The binder, an antibody Fv, covered a patch of helices and loops on an AraC family transcriptional regulator from Klebsiella pneumoniae, a surface mixing charged side chains, exposed backbone and nonpolar groups.

Target: MYAVLMKQMLYLKMLAWLEDNIYCNPAIDDLAQYMGYSRRFVYDVFYQYGQLPIGQYIRLRRLTIAAVSLRLTRQPIAAIAWQLSYDSPQTFSRGV

Starting design: VH: EVQLVESGGGLVQPGGSLRLSCAASGFTLSSYYMHWVRQAPGKGLEWVAYIHANGGFISYADSVKGRFTISADTSKNTAYLQMNSLRAEDTAVYYCARSAQDDSSSGDYYSSLYSDYWGQGTLVTVSS VL: DIQMTQSPSSLSASVGDRVTITCRASQSIDDELAWYQQKPGKAPKLLIYSADNLQSGVPSRFSGSRSGTDFTLTISSLQPEDFATYYCQQYWDSPYTFGQGTKVEIK

The predicted pose of the binder on its target:
Amino acid sequence: MYAVLMKQMLYLKMLAWLEDNIYCNPAIDDLAQYMGYSRRFVYDVFYQYGQLPIGQYIRLRRLTIAAVSLRLTRQPIAAIAWQLSYDSPQTFSRGV
Amino acid sequence: EVQLVESGGGLVQPGGSLRLSCAASGFTLSSYYMHWVRQAPGKGLEWVAYIHANGGFISYADSVKGRFTISADTSKNTAYLQMNSLRAEDTAVYYCARSAQDDSSSGDYYSSLYSDYWGQGTLVTVSS
Amino acid sequence: DIQMTQSPSSLSASVGDRVTITCRASQSIDDELAWYQQKPGKAPKLLIYSADNLQSGVPSRFSGSRSGTDFTLTISSLQPEDFATYYCQQYWDSPYTFGQGTKVEIK
Repeated sequence: MYAVLMKQMLYLKMLAWLEDNIYCNPAIDDLAQYMGYSRRFVYDVFYQYGQLPIGQYIRLRRLTIAAVSLRLTRQPIAAIAWQLSYDSPQTFSRGV
Repeated sequence: EVQLVESGGGLVQPGGSLRLSCAASGFTLSSYYMHWVRQAPGKGLEWVAYIHANGGFISYADSVKGRFTISADTSKNTAYLQMNSLRAEDTAVYYCARSAQDDSSSGDYYSSLYSDYWGQGTLVTVSS
Repeated sequence: DIQMTQSPSSLSASVGDRVTITCRASQSIDDELAWYQQKPGKAPKLLIYSADNLQSGVPSRFSGSRSGTDFTLTISSLQPEDFATYYCQQYWDSPYTFGQGTKVEIK
């Protein structure tokens, strides 16, 4: 029971970090470094408690942010692409 | 077109310091993982450090940790490697390189620290 | 640290030959392996990423494959411009280690 609660708390910490860093398109290596655990452990805990591979989670969150920004703000496409760390509006348009 | 130009190499005595620069053009440096990779004369490649300036992410190889500092100046689109307490074994050509920006177009997970563009390198010689 | 053992250390081949270079990881790295080509006095150039994906602009005679922790770079028909040193690199975990290199020479 204690170990299960500890891993659940680690998962929530991973989610918080991802929300804080989603705009810079982070590598999983930096999450692992932040958590103080191996990359394998991060993948396993995230999948166990999130039921979704962490890379796919990051992709879906970024797509959601892009879709919301395009529909609910007056920001030009280039500004949204820049905020999500795309090289150009063209690269952003292909990914969205 | 993507270009990376290293500078700042030279001859330095053991215990000395040098600062290497990597000037980038054709892309926004702060949005990418930027690496330093070195190659001792006649030897293979050794990863040294990376920085992701927008994220504030930095990593070092153990062989240079505490002696080298990687940084970036976004207004100049330039990355730096400050090398202190230099040793003879730090003698190498130092390359800067850019990671591919893998935006998870495959739909799995996103993680990519291989290098798709390299500079031509700058030679650092540490000798008495 | 993940060690990358590359073989052979060198080889001699003729133009038109099929060349195979092998890289073995000391532990699982999934498919997070890249291949680079380096000519004398030049920077490395990316050939293959994710074990078997050909980088844009690289000739189709280059290919990569994976079997467990064994990775292979193949040049289907060696050309004069292909003699160089080839390196693998794992990018699964820090430090992001390279193999020791394979020098390909013309016979």

Numbering is sequential along each chain. Binder residues are marked VH or VL, and unmarked residues are the target's. All structures were modeled, so every effect on binding is a prediction rather than a measurement.

## Variant 1: VH 32 and 108

Swapping Y to K at position 32 and D to S at position 108 in VH had a positive predicted effect. VH Y32 had hydrogen-bonded to D87; lysine formed a salt bridge there and bonded to the S85 backbone, which VH Q101 released. VH 108 gave up only glancing contacts. Charge pairing plausibly helped, though neither swap was tested alone. Both were carried forward.

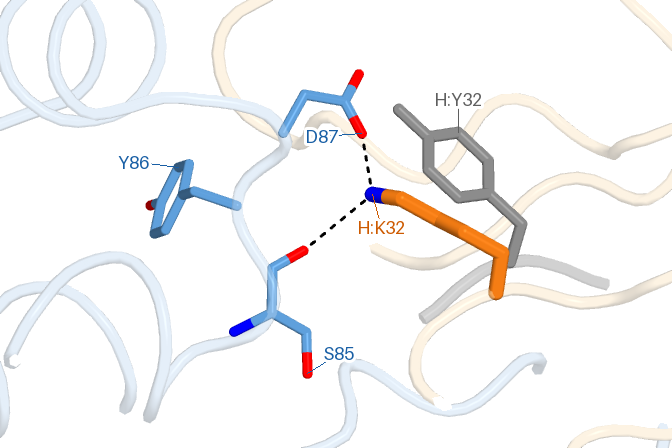
VH Y to K at position 32 near S85 and D87, with the old side chain gray, the new orange and target residues blue. Throughout, dashed lines are the polar contacts of just the one model drawn; the text counts only contacts that most of the models share.

## Variant 2: VH 52 and 113

With H to I at position 52 and L to N at position 113 in VH, this variant greatly underperformed the best design so far in silico. Histidine had bonded to the C24 backbone, and leucine had rested against A27 and D29. Perhaps for lack of those contacts, the binder settled differently, with VH I52 against Y47.

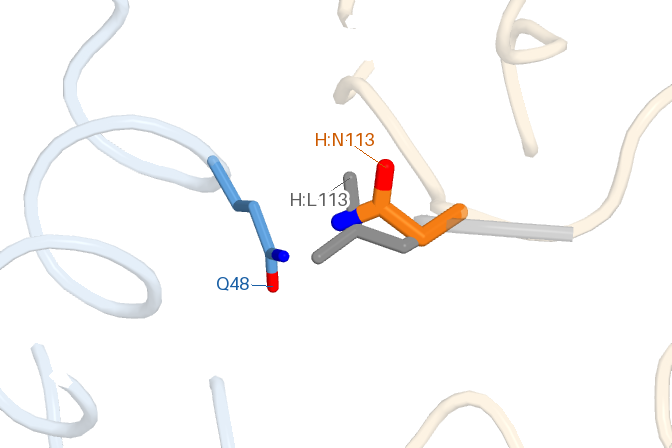
VH L to N at position 113 near Q48, with the old binder overlaid on the new pose.

## Variant 3: VH 33 and VL 28

The predicted effect of Y to V at position 33 in VH and S to Y at position 28 in VL was strongly negative. No reliable binding arrangement emerged. VL S28 had lacked stable contacts, so the likelier cause was losing the hydrogen bonds from VH Y33 to D30 and the A27 backbone.

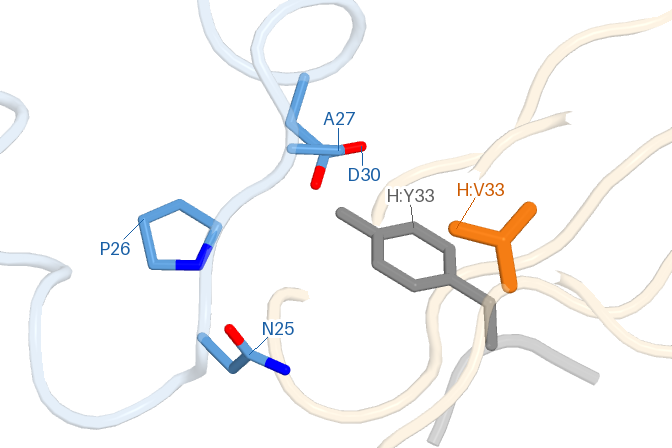
VH Y to V at position 33 beside A27 and D30.

## Variant 4: VH 50, 102 and 111

VH took Y to R at position 50, D to G at position 102 and S to F at position 111, and underperformed badly in silico. Arginine replaced a hydrogen bond to D30 with a salt bridge, phenylalanine gained packing against N25, P26 and I58, and VH 102 still lacked a lasting contact. These contacts do not explain the decline.

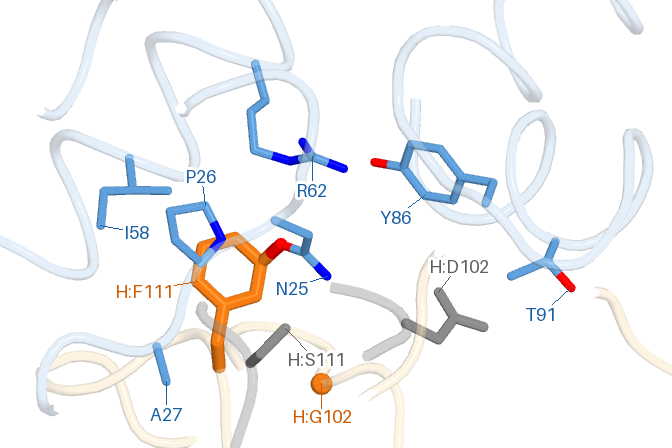
VH S to F at position 111 and D to G at position 102, with N25, P26, I58 and R62.

## Variant 5: VH 109 and 110, VL 92

Combining Y to N at position 109 and Y to S at position 110 in VH with W to Y at position 92 in VL outperformed the best design so far in silico. The VH tyrosines had touched only G55. Asparagine now bonded to the I28 backbone and, through its own backbone, to R59. Serine bonded to N25 and the P26 backbone while lying against G55 and I58. VL 92 kept its R39 contacts.

Elsewhere, VH G107 gained a backbone bond with G55, while VH H52 lost its bond to C24. Smaller polar residues may have let CDR-H3 fit more closely, but no single swap can be credited. All three were carried forward.

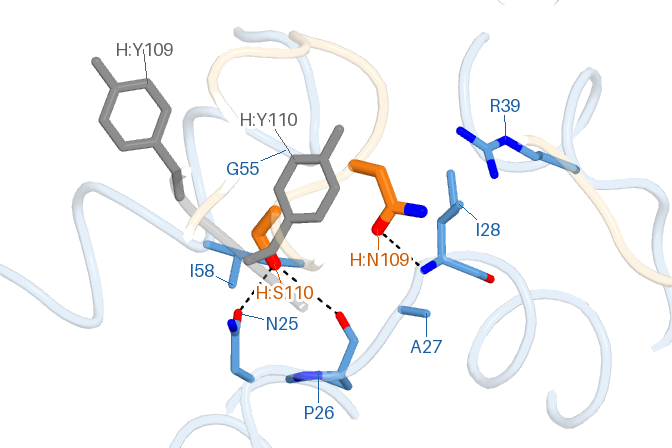
VH Y to N at position 109 and Y to S at position 110 near N25, I28 and G55, with the old binder overlaid on the new pose.

## Variant 6: VH 104, 108 and 110

In VH, S to D at position 104, S to D at position 108 and S to Y at position 110 had a negative predicted effect. Neither aspartate formed a salt bridge, and the serines' respective bonds to R59, R39 and the P26 backbone disappeared. Added packing by the tyrosine apparently could not compensate.

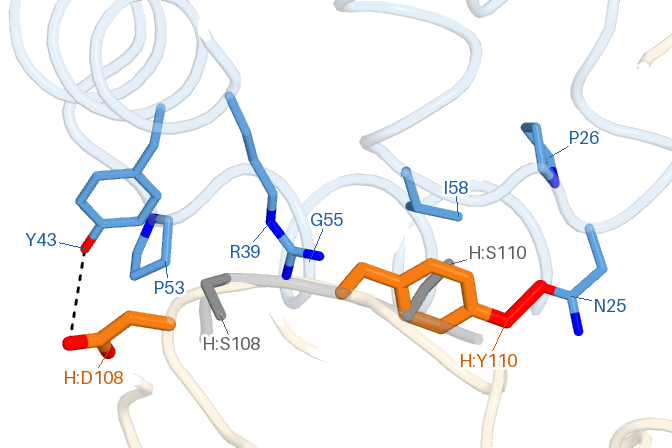
VH S to Y at position 110 and S to D at position 108, with N25, P26, R39 and Y43.

## Variant 7: VH 33 and 111

A variant with Y to T at position 33 and S to A at position 111 in VH underperformed sharply in silico. Its placement on the target was uncertain. Threonine is probably too short to link A27 and D30 as tyrosine had, and alanine lacks the hydroxyl that had bonded to the N25 backbone.

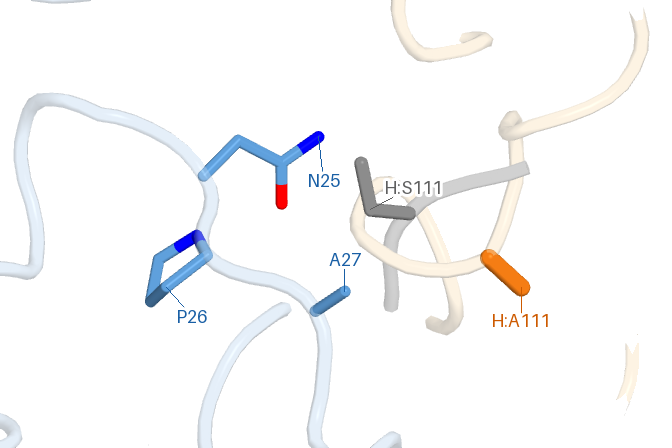
VH S to A at position 111 near N25 and A27, overlaid on the earlier design's pose.

## Variant 8: VH 104 and 113

For S to T at position 104 and L to F at position 113 in VH, the predicted effect was negative. Phenylalanine extended packing from A27 to D29, but VH 104 lost its backbone bond to R59. Bonds from VH S108 to R39 and VH N109 to I28 also vanished, suggesting that extra bulk disturbed the loop.

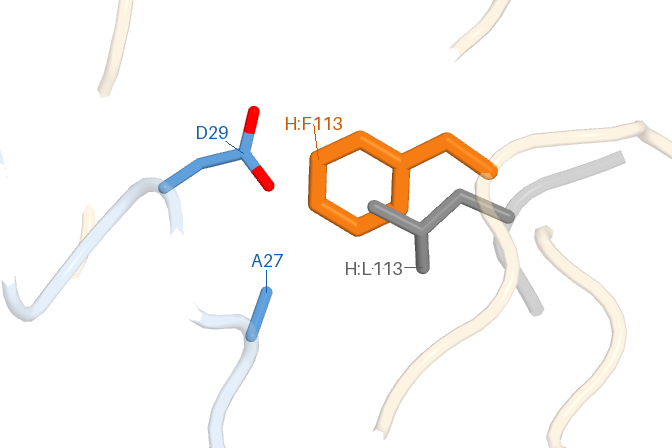
VH L to F at position 113 beside A27 and D29.

## Variant 9: VH 108 and VL 92

Restoring two starting residues, through S to D at position 108 in VH and Y to W at position 92 in VL, underperformed in silico. Either aromatic made the same R39 contacts, which points tentatively to the aspartate. It contacted P53 and G55 instead of R39 and Y43, and neighboring VH N109 let go of I28.

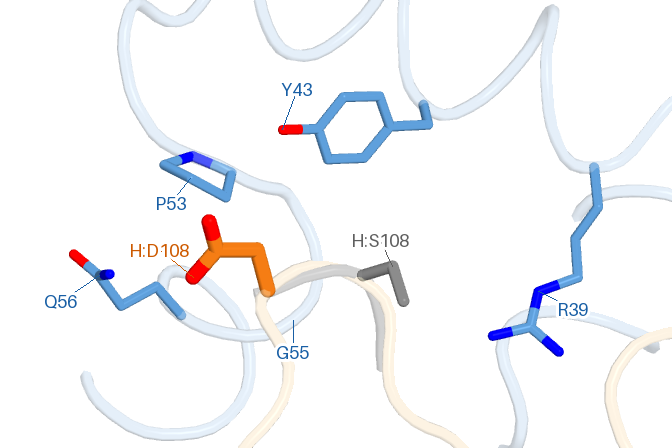
VH S to D at position 108, with R39, Y43, P53 and G55.

## Variant 10: VH 57, 110 and 111

The VH swaps F to L at position 57, S to K at position 110 and S to K at position 111 had a large negative predicted effect. The complex could not be modeled with confidence. Phenylalanine had covered W17, N21, P26 and D30, and long, charged lysines may have fitted poorly where the serines had bonded to N25.

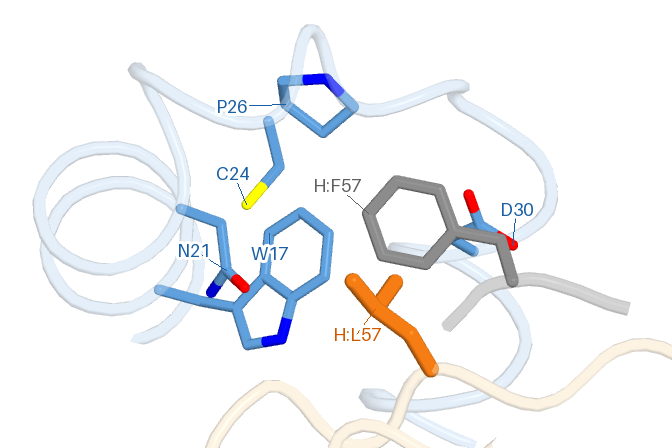
VH F to L at position 57 near W17, N21 and P26.

## Variant 11: VH 52 and 57

Pairing H to I at position 52 with F to I at position 57 in VH underperformed by a wide margin in silico. No dependable pose was found. Branched isoleucines presumably could not reproduce the packing of flat rings, histidine against C24 and phenylalanine against W17 and P26.

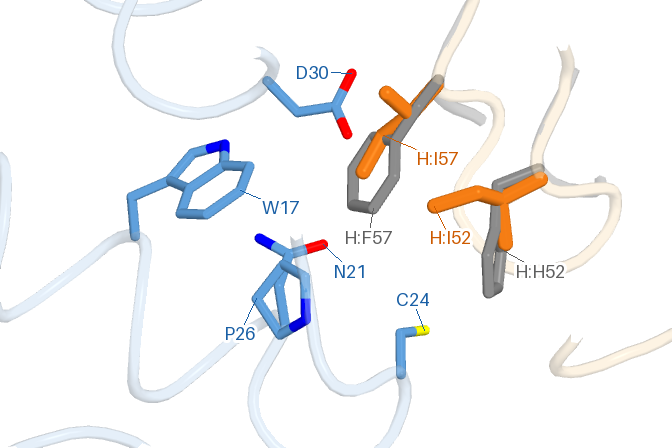
VH F to I at position 57 and H to I at position 52 near W17 and C24, overlaid on the earlier design's pose.

## Variant 12: VH 110 and VL 96

With S to Y at position 110 in VH and Y to F at position 96 in VL, the predicted effect was strongly negative. VH 110 traded its bonds to N25 and P26 for one to R39, which VH S108 released. VL F96 still touched D29 but had no hydroxyl to bond with it. New D29 bonds from VH Y50 and VL S94 were seemingly insufficient.

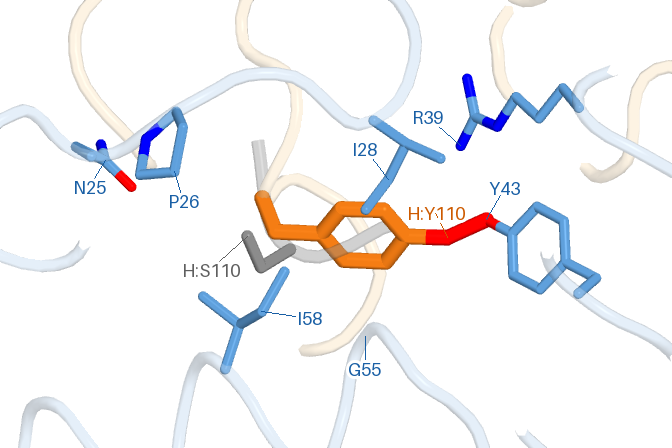
VH S to Y at position 110, with N25, I28, R39 and G55.

## Variant 13: VH 33 and 107

Changing Y to L at position 33 and G to E at position 107 in VH underperformed heavily in silico. The binder's position was left unresolved. Leucine cannot make tyrosine's bonds to A27 and D30, and glutamate may have hindered the backbone pairing between glycine and G55.

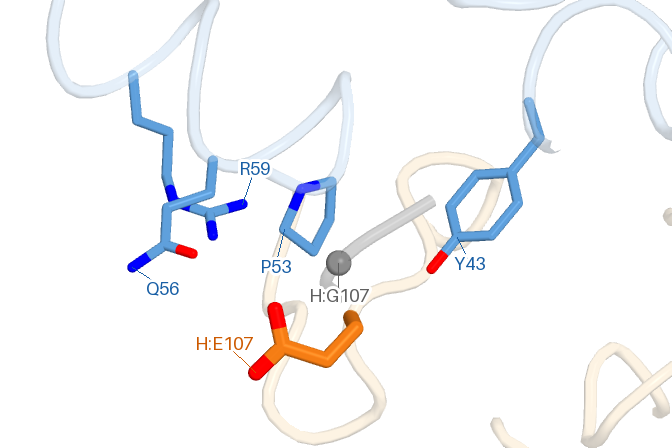
VH G to E at position 107 near Y43, P53, Q56 and R59.

## Variant 14: VH 33 and 102, VL 94

Together, Y to S at position 33 and D to E at position 102 in VH and S to V at position 94 in VL gave a steeply negative predicted effect. Modeling yielded no trustworthy complex. VH D102 and VL S94 had only grazed N25 and D29, respectively, so suspicion again fell on losing the tyrosine, whose reach serine lacks.

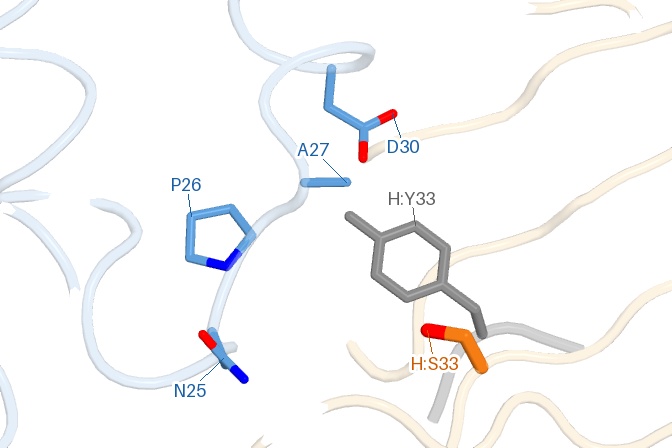
VH Y to S at position 33 near A27 and D30, overlaid on the earlier design's pose.

## Variant 15: VH 111 and VL 96

The variant carrying S to F at position 111 in VH and Y to D at position 96 in VL underperformed severely in silico. It could not be placed reliably. The swaps removed hydroxyls that had bonded to the N25 backbone and D29, and the new aspartate may have repelled D29.

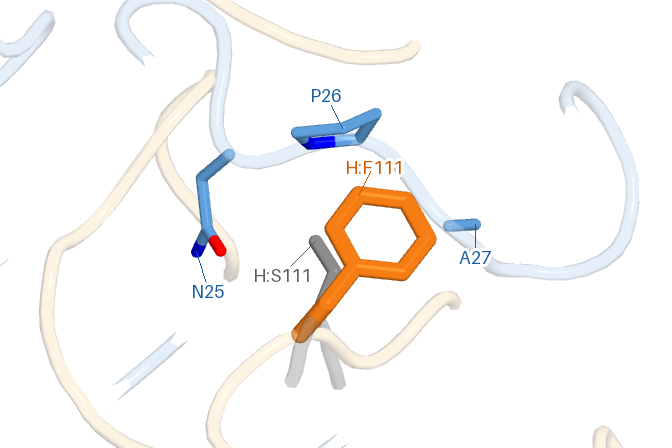
VH S to F at position 111 near N25, P26 and A27, overlaid on the earlier design's pose.

## Final design

Variant 5, which included the swaps of variant 1, was best overall. It far outperformed the start in silico, with a confidently modeled interface.

Final sequence: VH: EVQLVESGGGLVQPGGSLRLSCAASGFTLSSKYMHWVRQAPGKGLEWVAYIHANGGFISYADSVKGRFTISADTSKNTAYLQMNSLRAEDTAVYYCARSAQDDSSSGSNSSSLYSDYWGQGTLVTVSS VL: DIQMTQSPSSLSASVGDRVTITCRASQSIDDELAWYQQKPGKAPKLLIYSADNLQSGVPSRFSGSRSGTDFTLTISSLQPEDFATYYCQQYYDSPYTFGQGTKVEIK

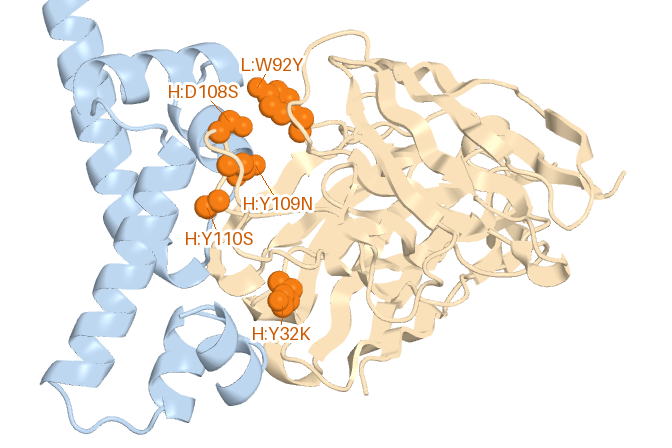
The final complex, with the target pale blue, the binder pale orange and side chains that differ from the start as orange spheres.

## What the target wants

The predictions favored tyrosines at VH 33, VH 50 and VL 96, packing against and hydrogen-bonding to D30 or D29, and rings at VH 52 and VH 57 over C24, W17 and P26. They also favored complementary charges, with VH K32 facing D87 and VL E32 facing R39. In CDR-H3, they preferred serine at VH 104 and glycine or small, neutral polar residues across VH 107 to 111, many bonding to target backbone.

Although swaps were always tested in groups, the predictions argued against replacing VH Y33, removing the VL Y96 hydroxyl, exchanging the CDR-H2 rings for aliphatic side chains, or adding bulk or charge to that CDR-H3 stretch.